Redesigning a minibinder against an autoinducer synthetase family protein

A helical proline stood out among the many arginines and lysines of this binding site, offering a small nonpolar surface in positively charged surroundings. It belonged to the target, an autoinducer synthetase family protein from Micavibrio aeruginosavorus, and the binder was a helical minibinder of 94 residues. All structures and binding effects described here were computed rather than measured, and they may be mistaken.

Target sequence: MVVAVSIENAHEYGDIIPSIYRLRHQAFQVRQSYDVPFYKGMEYDVYDTPATTYLACRDESGVVRGCTRLFPTTRPYMIENLWPNAVTSMSLPHAEDIWECSRFCIDKNQSVHIRRKIHGELLTAFLEFGLENNISWMIGVMTPPIWKAVFIRSGWPIEFLGPIHQLNEREGILVGKIDINKKILTSVREKFGVQGSVFEENNAKQERKRA

Starting binder sequence: MSLEKFFYENLKNKGYDKKDIELANSDAENMFGGLEEAETEEEKKEEAKDIIEVFKKFIPKEGLKDLLEDLDLYKGDNEEPKEILKEFLKEILK

Predicted structure:
């Protein structure tokens, strides 16, 4: 089950925001040890704002085991500030129907079965959230192997908006266009065996039927 | 123990660079999940090949050889995925 969390409802979910930041610290420490701020085992940056929405999967104890960050392109966003030159095929977007996604991560210490379940839930949540909020596509940034494993192999084709942008000798990134539509939602649901809404507030009965 | 954890611990215990092991593990994280949950032989091979290509990028040839040799010590439920990974390791090391 997934929750969409923002400044408007975070108070309903206890320590969910710190739990998201702790998971991000675990997941991105190796890639963010250079110039990435952290505090007391929590990773967060200037794009963690009141305009930000998180999608988060919690375990039975309420601990976040998978999450991602969504940010409107109508405000200054991470990709345009850090990697504007990684986008070569179009102008950087600024529109109400285009959001940025970032910080997709799943707790690597969970079993493969649980991680796979969370993977399917988060991708389905991207699509449900985007459709509900009239989002046409999201701009994202990931390494090439992560794009392939997370999105492309899940039945979600990705258009890359530029060539690989090298960060250092070891690491390169790609900026991608993540289309949001019902056809892709159907494909992702089929790939992961997801039935109905993945959001807790919408469909607790459907969540009990998924395994 | 999962194959993912075996790769990590084996390379760590042999003294290979921690940053390289962690980057490889991070890039391959979802591929290990896909490999263990794959429904078809083709999907298993694609995931395994991608995992090995990720590790090849970060881990020196000696580390890949050590990993190949020690995979027979792996005692998990993932015998078929293990054997497919060994095949791709052999291929890149020949």
């Amino acid at each position: 089950m997934v929750v969409a969390v923002s400044i408007e409802n975070a108070h309903e979910y206890g320590d969910i925001i710190p739990s998201i930041y702790r998971l991000r610290h675990q997941a991105f420490q190796v890639r963010q040890s250079y110039d990435v701020p952290f505090y007391k085992g929590m990773e967060y940056d200037v794009y963690d704002t009141p305009a930000t929405t998180y999608l988060a999967c919690r375990d039975e104890s309420g601990v976040v085991r998978g999450c991602t960050r969504l940010f409107p392109t109508t405000r200054p966003y991470m990709i345009e500030n850090l990697w504007p030159n990684a986008v070569t095929s179009m102008s950087l977007p600024h529109a109400e129907d285009i959001w940025e996604c970032s910080r997709f991560c799943i707790d690597k210490n969970q079993s493969v079965h649980i991680r796979r379940k969370i993977h399917g839930e988060l991708l389905t949540a991207f699509l449900e959230f985007g459709l509900e909020n009239n989002i046409s596509w999201m701009i994202g940034v990931m390494t090439p192997p992560i794009w392939k494993a997370v999105f492309i192999r899940s039945g979600w084709p990705i258009e890359f908006l530029g060539p690989i942008h090298q960060l250092n000798e070891r690491e390169g990134i790609l900026v991608g266009k993540i289309d949001i539509n019902k056809k892709i939602l159907t494909s992702v649901r089929e790939k992961f065996g997801v039935q109905g809404s993945v959001f807790e507030e919408n469909n607790a009965k459907q969540e009990r039927k998924r395994a | 123990m999962s194959l993912e954890k075996f790769f990590y611990e084996n390379l760590k215990n042999k003294g290979y660079d921690k940053k390289d092991i962690e980057l490889a593990n991070s890039d391959a994280e979802n591929m290990f999940g896909g490999l263990e949950e794959a429904e078809t032989e083709e999907e298993k091979k694609e995931e395994a090949k991608d995992i090995i290509e990720v590790f090849k990028k970060f881990i020196p040839k000696e580390g890949l050889k050590d990993l190949l040799e020690d995979l027979d010590l792996y005692k998990g439920d993932n015998e078929e995925p293990k054997e497919i990974l060994k095949e791709f390791l052999k291929e890149i090391l020949k």

That proline, Pro145, touched the binder's Asp27, Met31 and Val54. The binder's second helix formed most of the interface, with Glu4 contributing from the first helix and several residues from the third. Each variant was made from, and compared with, the best design so far, called the reference.

The first variant combined Glu29Asp, Asp50Ala and Phe58Tyr, which together were predicted to reduce affinity greatly. The binder's Glu29 had only grazed the target, whereas Asp29 formed salt bridges with the target's Lys108 and Arg115. Tyr58 lay against target Arg170, as the phenylalanine had. Ala50, however, gave up the aspartate's salt bridges to target Lys148 and Arg153. That loss may have outweighed the new charge pairs, although the mutations were not separated.

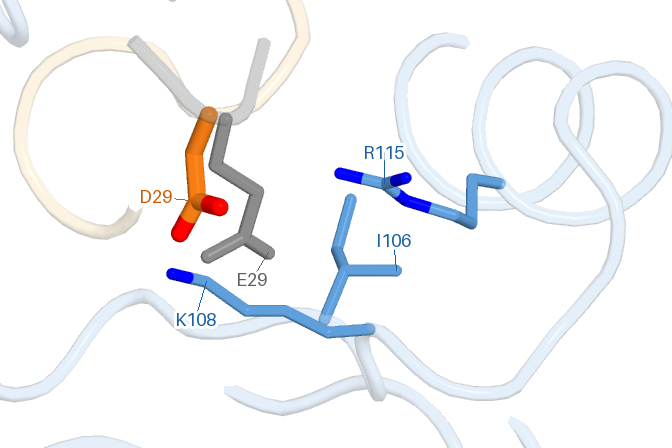
Glu29Asp beside target Ile106, Lys108 and Arg115, with the old side chain in gray, the new one in orange and target residues in blue. The close-ups each come from a single predicted structure, whose polar contacts are dashed; some don't hold up in repeat predictions, and the text doesn't count them.

Glu4Pro gave reason to expect much weaker binding. The binder's glutamate had paired with target Arg115, while the proline made no lasting contact. Proline also lacks the backbone NH used in helical hydrogen bonds, so either the missing charge or a disturbed first helix could have been responsible.

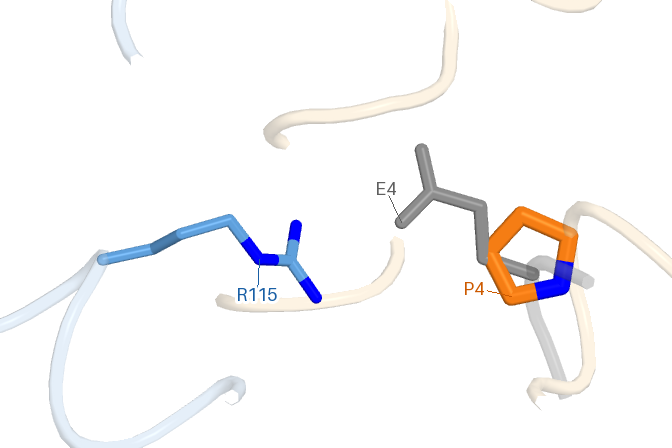
Glu4Pro shown with target Arg115.

Relative to the reference, Asp27Trp was predicted to bind far worse. The binder's Asp27 had formed a salt bridge with target Arg31, hydrogen-bonded to Thr143 and rested against Pro145. The variant could not be placed on the target with confidence, so its contacts were unknown. A bulky, uncharged indole was presumably a poor substitute for a small carboxylate between polar partners.

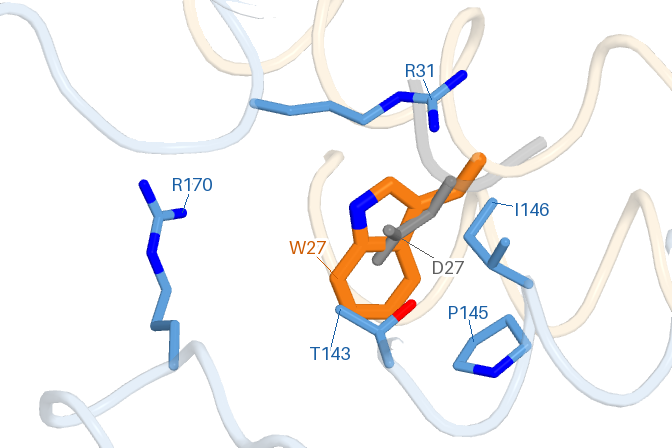
Asp27Trp among target Arg31, Thr143, Pro145, Ile146 and Arg170.

With Glu37Arg, the binder ranked alongside the reference in predicted affinity. The glutamate had leaned on target Arg116 without forming a salt bridge. The arginine kept that contact and reached target Val112, but brought its positive charge close to that of Arg116. Added packing may have offset the repulsion, or the position may have contributed little in this design.

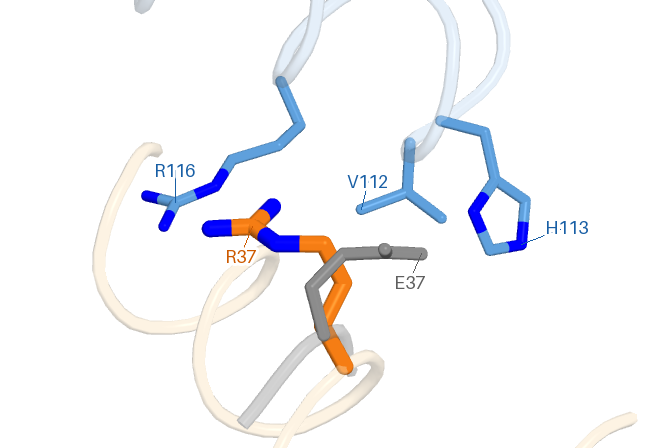
Glu37Arg near target Val112, His113 and Arg116.

The combination of Asn25Ala, Gly34Ala and Glu37Asp enhanced predicted affinity. Binder position 25 made no stable target contact before or after, and position 34 only brushed target Arg116 in both designs. Asp37, though shorter than the glutamate, formed a salt bridge with Arg116. That pairing may have helped, as may the alanines, which favor helices more than asparagine or glycine does. No single mutation could be credited, and all three were carried into the new reference.

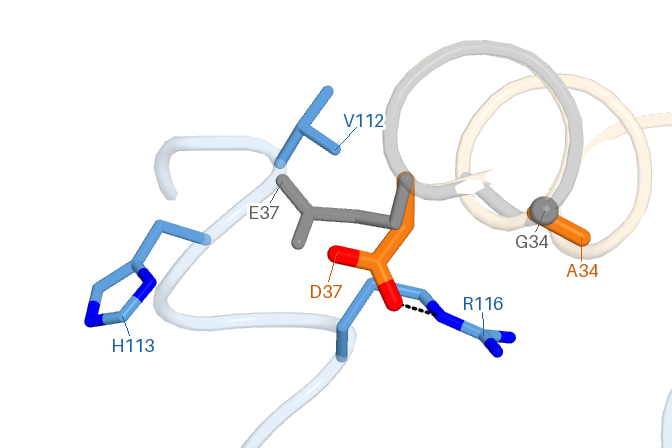
Glu37Asp and Gly34Ala with target Val112, His113 and Arg116.

Asp50Lys was expected to make binding much weaker. The binder's aspartate had paired with target Lys148 and Arg153, and the lysine variant yielded no reliable bound structure. Reversing the charge would replace attraction with repulsion, a plausible cause of the drop.

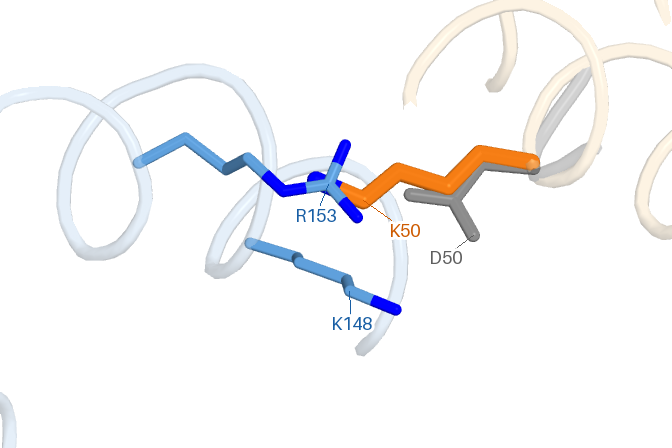
Asp50Lys laid onto the earlier design's pose, beside target Lys148 and Arg153.

A variant carrying Asp27Leu, Met31Glu and Glu36Asp was computed to bind far worse than the reference, and its position on the target was uncertain. Leucine could not reproduce the polar bonds from binder Asp27 to target Arg31 and Thr143. Glu31 put a charge where methionine had covered the target's nonpolar Pro145 and Ala149, and Asp36 shortened a side chain that had touched target Val112. Any of these could have contributed.

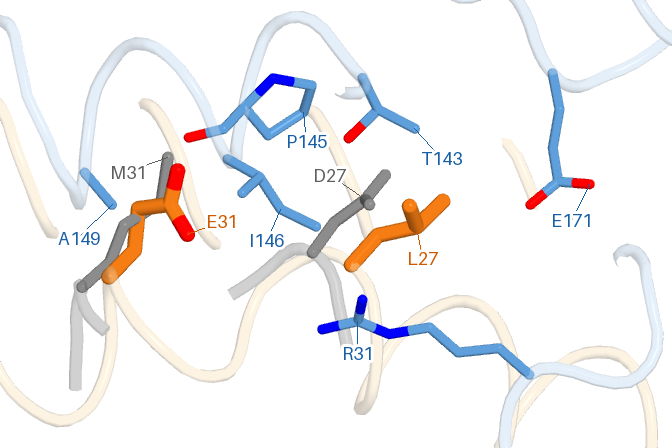
Asp27Leu and Met31Glu among target Arg31, Thr143, Pro145, Ile146, Ala149 and Glu171.

Asp50Glu placed the binder below the reference in modelled binding strength. The glutamate retained the salt bridges to target Lys148 and Arg153, so the local contacts did not explain the result. Elsewhere, binder Glu47 stopped packing against Arg153, and binder Lys19 lost its hydrogen bond to the backbone of target Val30. The extra methylene may have nudged the binder, a reminder that conserving charge need not conserve fit.

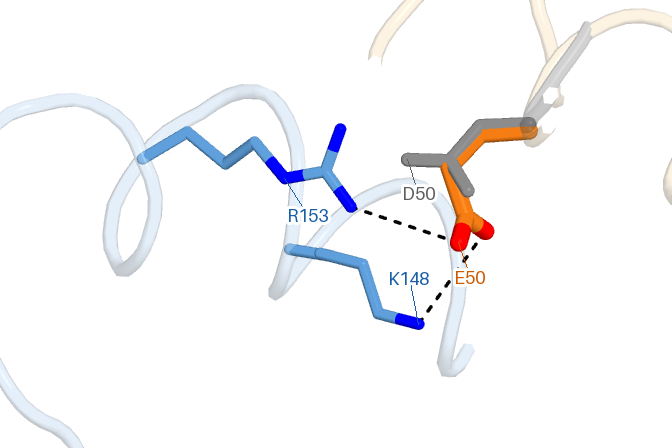
Asp50Glu with target Lys148 and Arg153.

The Ala34Phe substitution sharply reduced predicted affinity. The binder's alanine had scarcely reached target Arg116, whereas the ring pressed against Arg116, His119, Ala149, Arg153 and Phe192. Farther along the same helix, binder Lys19 lost its hold on target Val30 and came near the like charge of Arg170. The ring may have wedged the helix out of position, so that its broader contact came at the expense of the rest of the interface.

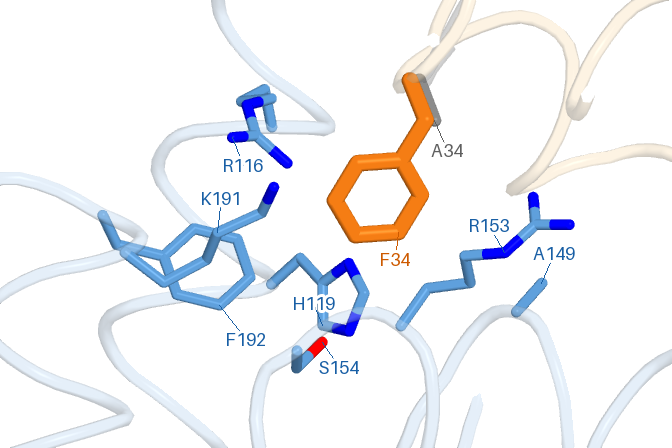
Ala34Phe among target Arg116, His119, Ala149, Arg153, Ser154, Lys191 and Phe192.

There was reason to expect stronger binding from Met31Phe. The binder's methionine had covered target Pro145 and Ala149, and the phenylalanine kept these contacts while extending to Lys148. A rigid ring probably suited the nonpolar surface offered by these residues, including the lysine's hydrocarbon stem. Although binder Lys19 lost its hydrogen bond to target Val30, and binder Glu43 its salt bridge to target Lys191, this variant became the reference.

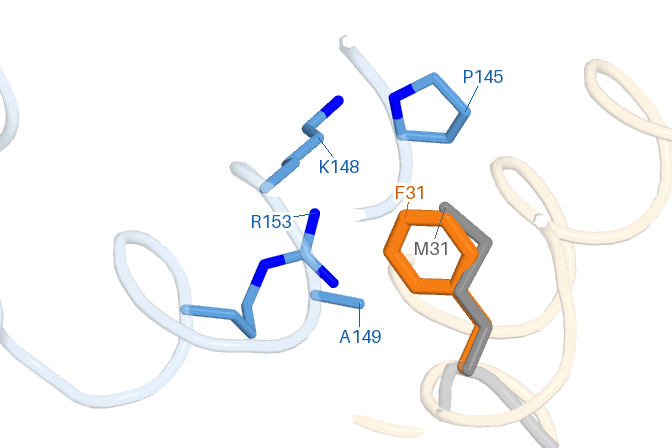
Met31Phe with target Pro145, Lys148, Ala149 and Arg153.

Asn30Tyr was predicted to bind better than that reference. The binder's asparagine had packed only against target Val150. The tyrosine reached into a hydrophobic pocket lined by target Phe104, Ile106, Ile146, Ala149 and Val150, and hydrogen-bonded to the backbone of Ile106. Tyrosine seemed well suited here because its ring can bury nonpolar surface while its hydroxyl satisfies a backbone polar group. The mutation was carried forward.

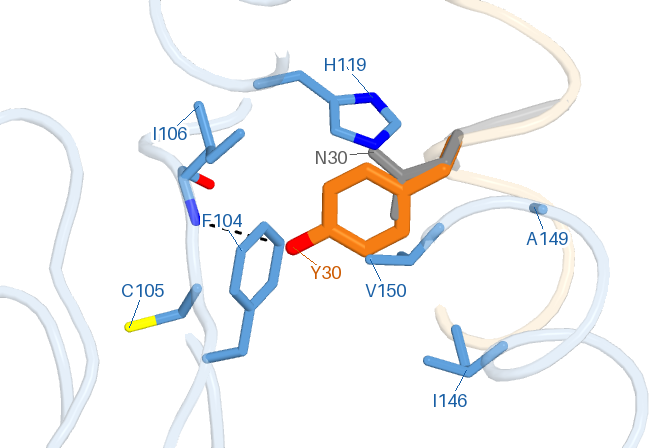
Asn30Tyr among target Phe104, Cys105, Ile106, His119, Ile146, Ala149 and Val150.

With Tyr30Lys, Gly33Arg and Asp37Gly, the binder ranked far below the reference in computed affinity. Lys30 still touched target Ala149 and Val150 but lost the rest of the pocket and the backbone hydrogen bond. Where glycine had hardly met the target, Arg33 packed against Val112 and hydrogen-bonded to His119, but also approached the positive Arg115. Gly37 gave up the salt bridge to target Arg116, and binder Glu4 lost its pairing with Arg115. Both poorer pocket filling and added positive charge were plausible causes.

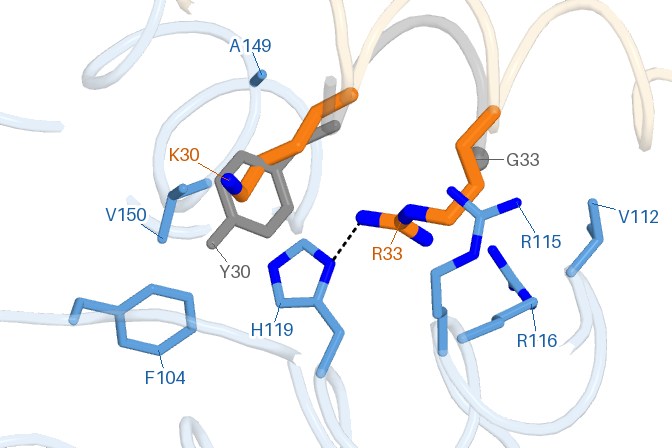
Tyr30Lys and Gly33Arg with target Phe104, Val112, Arg115, Arg116, His119, Ala149 and Val150.

The Asp27Val substitution lowered predicted affinity. Valine packed against target Pro145 and Ile146 but could not keep the aspartate's bonds to Arg31 and Thr143. The binder's Tyr30 also lost its packing and hydrogen bond with target Ile106, suggesting that Asp27 helped set the helix in place. The penalty was milder than that of tryptophan in the starting design, perhaps because valine is closer to aspartate in size.

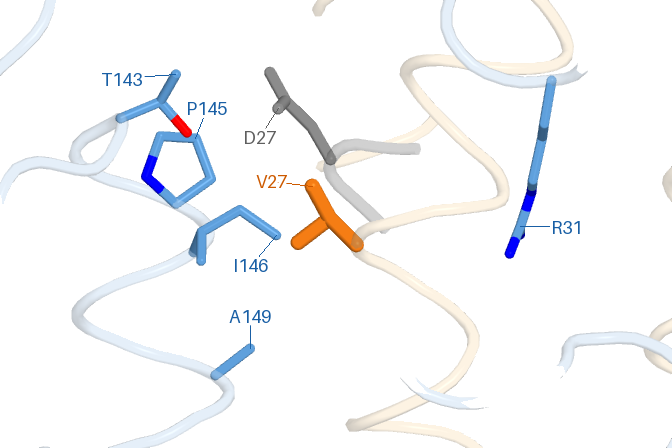
Asp27Val beside target Arg31, Thr143, Pro145, Ile146 and Ala149.

Asp50Pro was expected to weaken binding. The proline lost the salt bridges to target Lys148 and Arg153, barely reaching the latter, and it may have strained the binder's third helix. A new backbone hydrogen bond between binder Glu46 and Arg153 perhaps softened the loss. Since lysine and even glutamate had also fared worse here, the position appeared to favor both the charge and the length of aspartate.

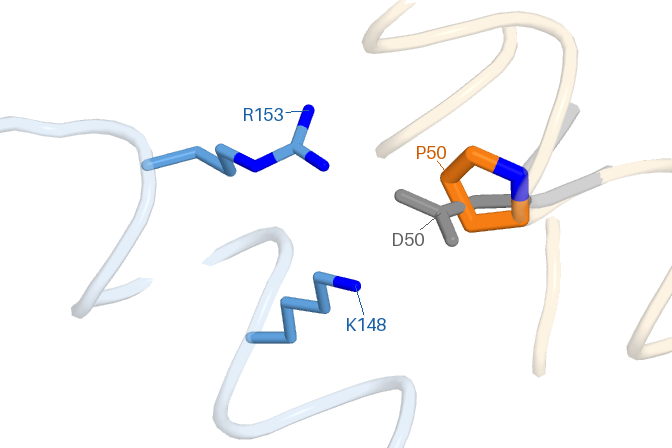
Asp50Pro with target Lys148 and Arg153.

Leu23Ile was predicted to bind about as well as the reference, which was retained. The binder's leucine had touched target Val30, Arg31, Arg170 and Glu171, whereas isoleucine kept only Glu171. A salt bridge that the reference made from binder Asp17 to Arg170 also disappeared. Binder Phe58, however, gained packing against Glu171 and a backbone hydrogen bond with Arg170, which may have compensated.

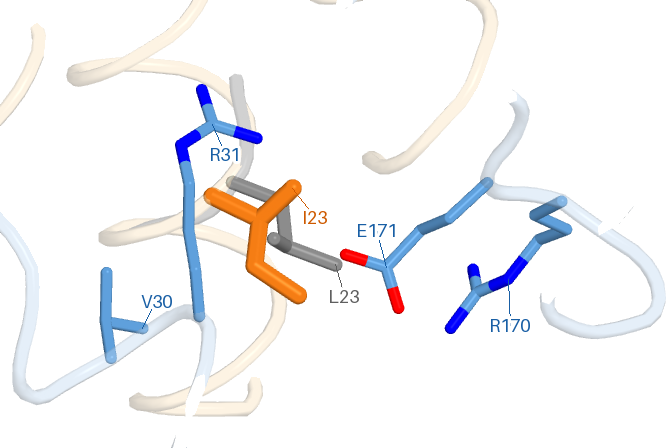
Leu23Ile among target Val30, Arg31, Arg170 and Glu171.

Together, Glu4Tyr, Asp17Ser and Phe58Ile put the binder far below the reference in expected binding strength. Tyr4 lay against target Lys108 in place of the glutamate's salt bridge to Arg115. Ser17 lost the salt bridge to target Arg170, and Ile58 lost the ring's packing against that same arginine. The individual costs were unknown, but as with Glu4Pro, removing the acid at binder position 4 accompanied a large predicted loss.

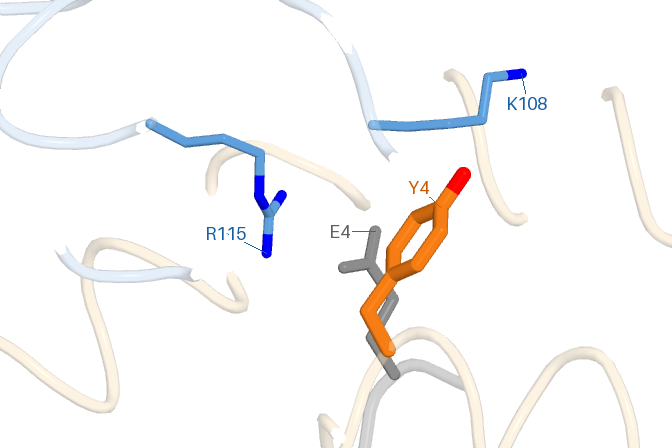
Glu4Tyr near target Lys108 and Arg115.

The combination of Asp27Phe, Asp37Trp and Lys57Trp greatly reduced predicted affinity. Phe27 rested against target Arg31, Thr143 and Pro145 without the aspartate's polar bonds. Trp37 spread over target Val112, His113 and Arg116 but gave up the salt bridge, while Trp57, like the lysine before it, only skimmed Arg170. Binder Asp17 and Leu23 also lost contact with Arg170. Aromatic packing apparently could not replace charge pairing at these positions.

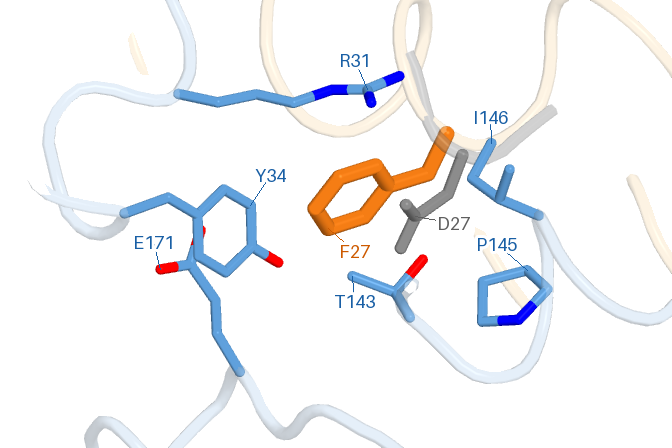
Asp27Phe among target Arg31, Tyr34, Thr143, Pro145, Ile146 and Glu171.

The best design overall was therefore the one reached with Asn30Tyr, which also carried Asn25Ala, Met31Phe, Gly34Ala and Glu37Asp. It was predicted to bind far better than the starting design, and its interface was modelled with confidence.

Final binder sequence: MSLEKFFYENLKNKGYDKKDIELAASDAEYFFGALEDAETEEEKKEEAKDIIEVFKKFIPKEGLKDLLEDLDLYKGDNEEPKEILKEFLKEILK

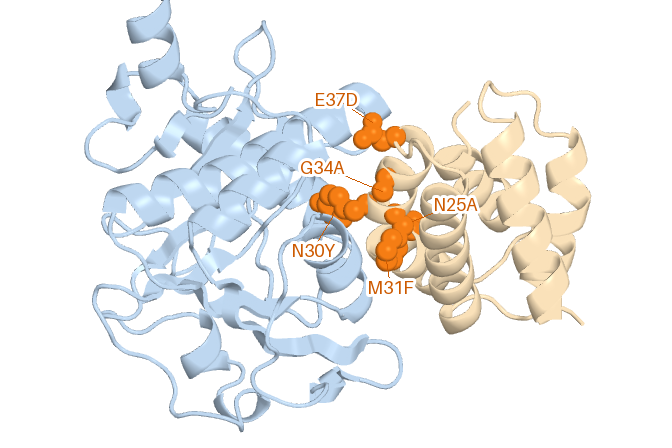
The final complex, with the target in pale blue, the binder in pale orange and the side chains that differ from the start as orange spheres.

For this target, the predictions favored aromatic packing on the nonpolar patch and acidic side chains facing the basic residues around it. Binder position 30 did best with tyrosine, filling the pocket by target Phe104 and bonding to the Ile106 backbone, and position 31 with phenylalanine over target Pro145 and Ala149. Aspartate was preferred at binder position 27, facing target Arg31 and Thr143, and at position 50, facing Lys148 and Arg153. Glutamate at binder position 4 suited target Arg115. The case for binder Asp37 against target Arg116, and for Asp17 and Phe58 against Arg170, was less certain because it rested on combined mutations, while position 23 accepted either leucine or isoleucine.

The predictions disfavored hydrophobic replacements for binder Asp27, a positive or longer side chain at position 50, proline at positions 4 and 50, and a bulky ring at position 34. Larger side chains were favored where they appeared to fill available nonpolar space, and disfavored where they replaced a salt bridge or seemed to push the helix away from its other contacts.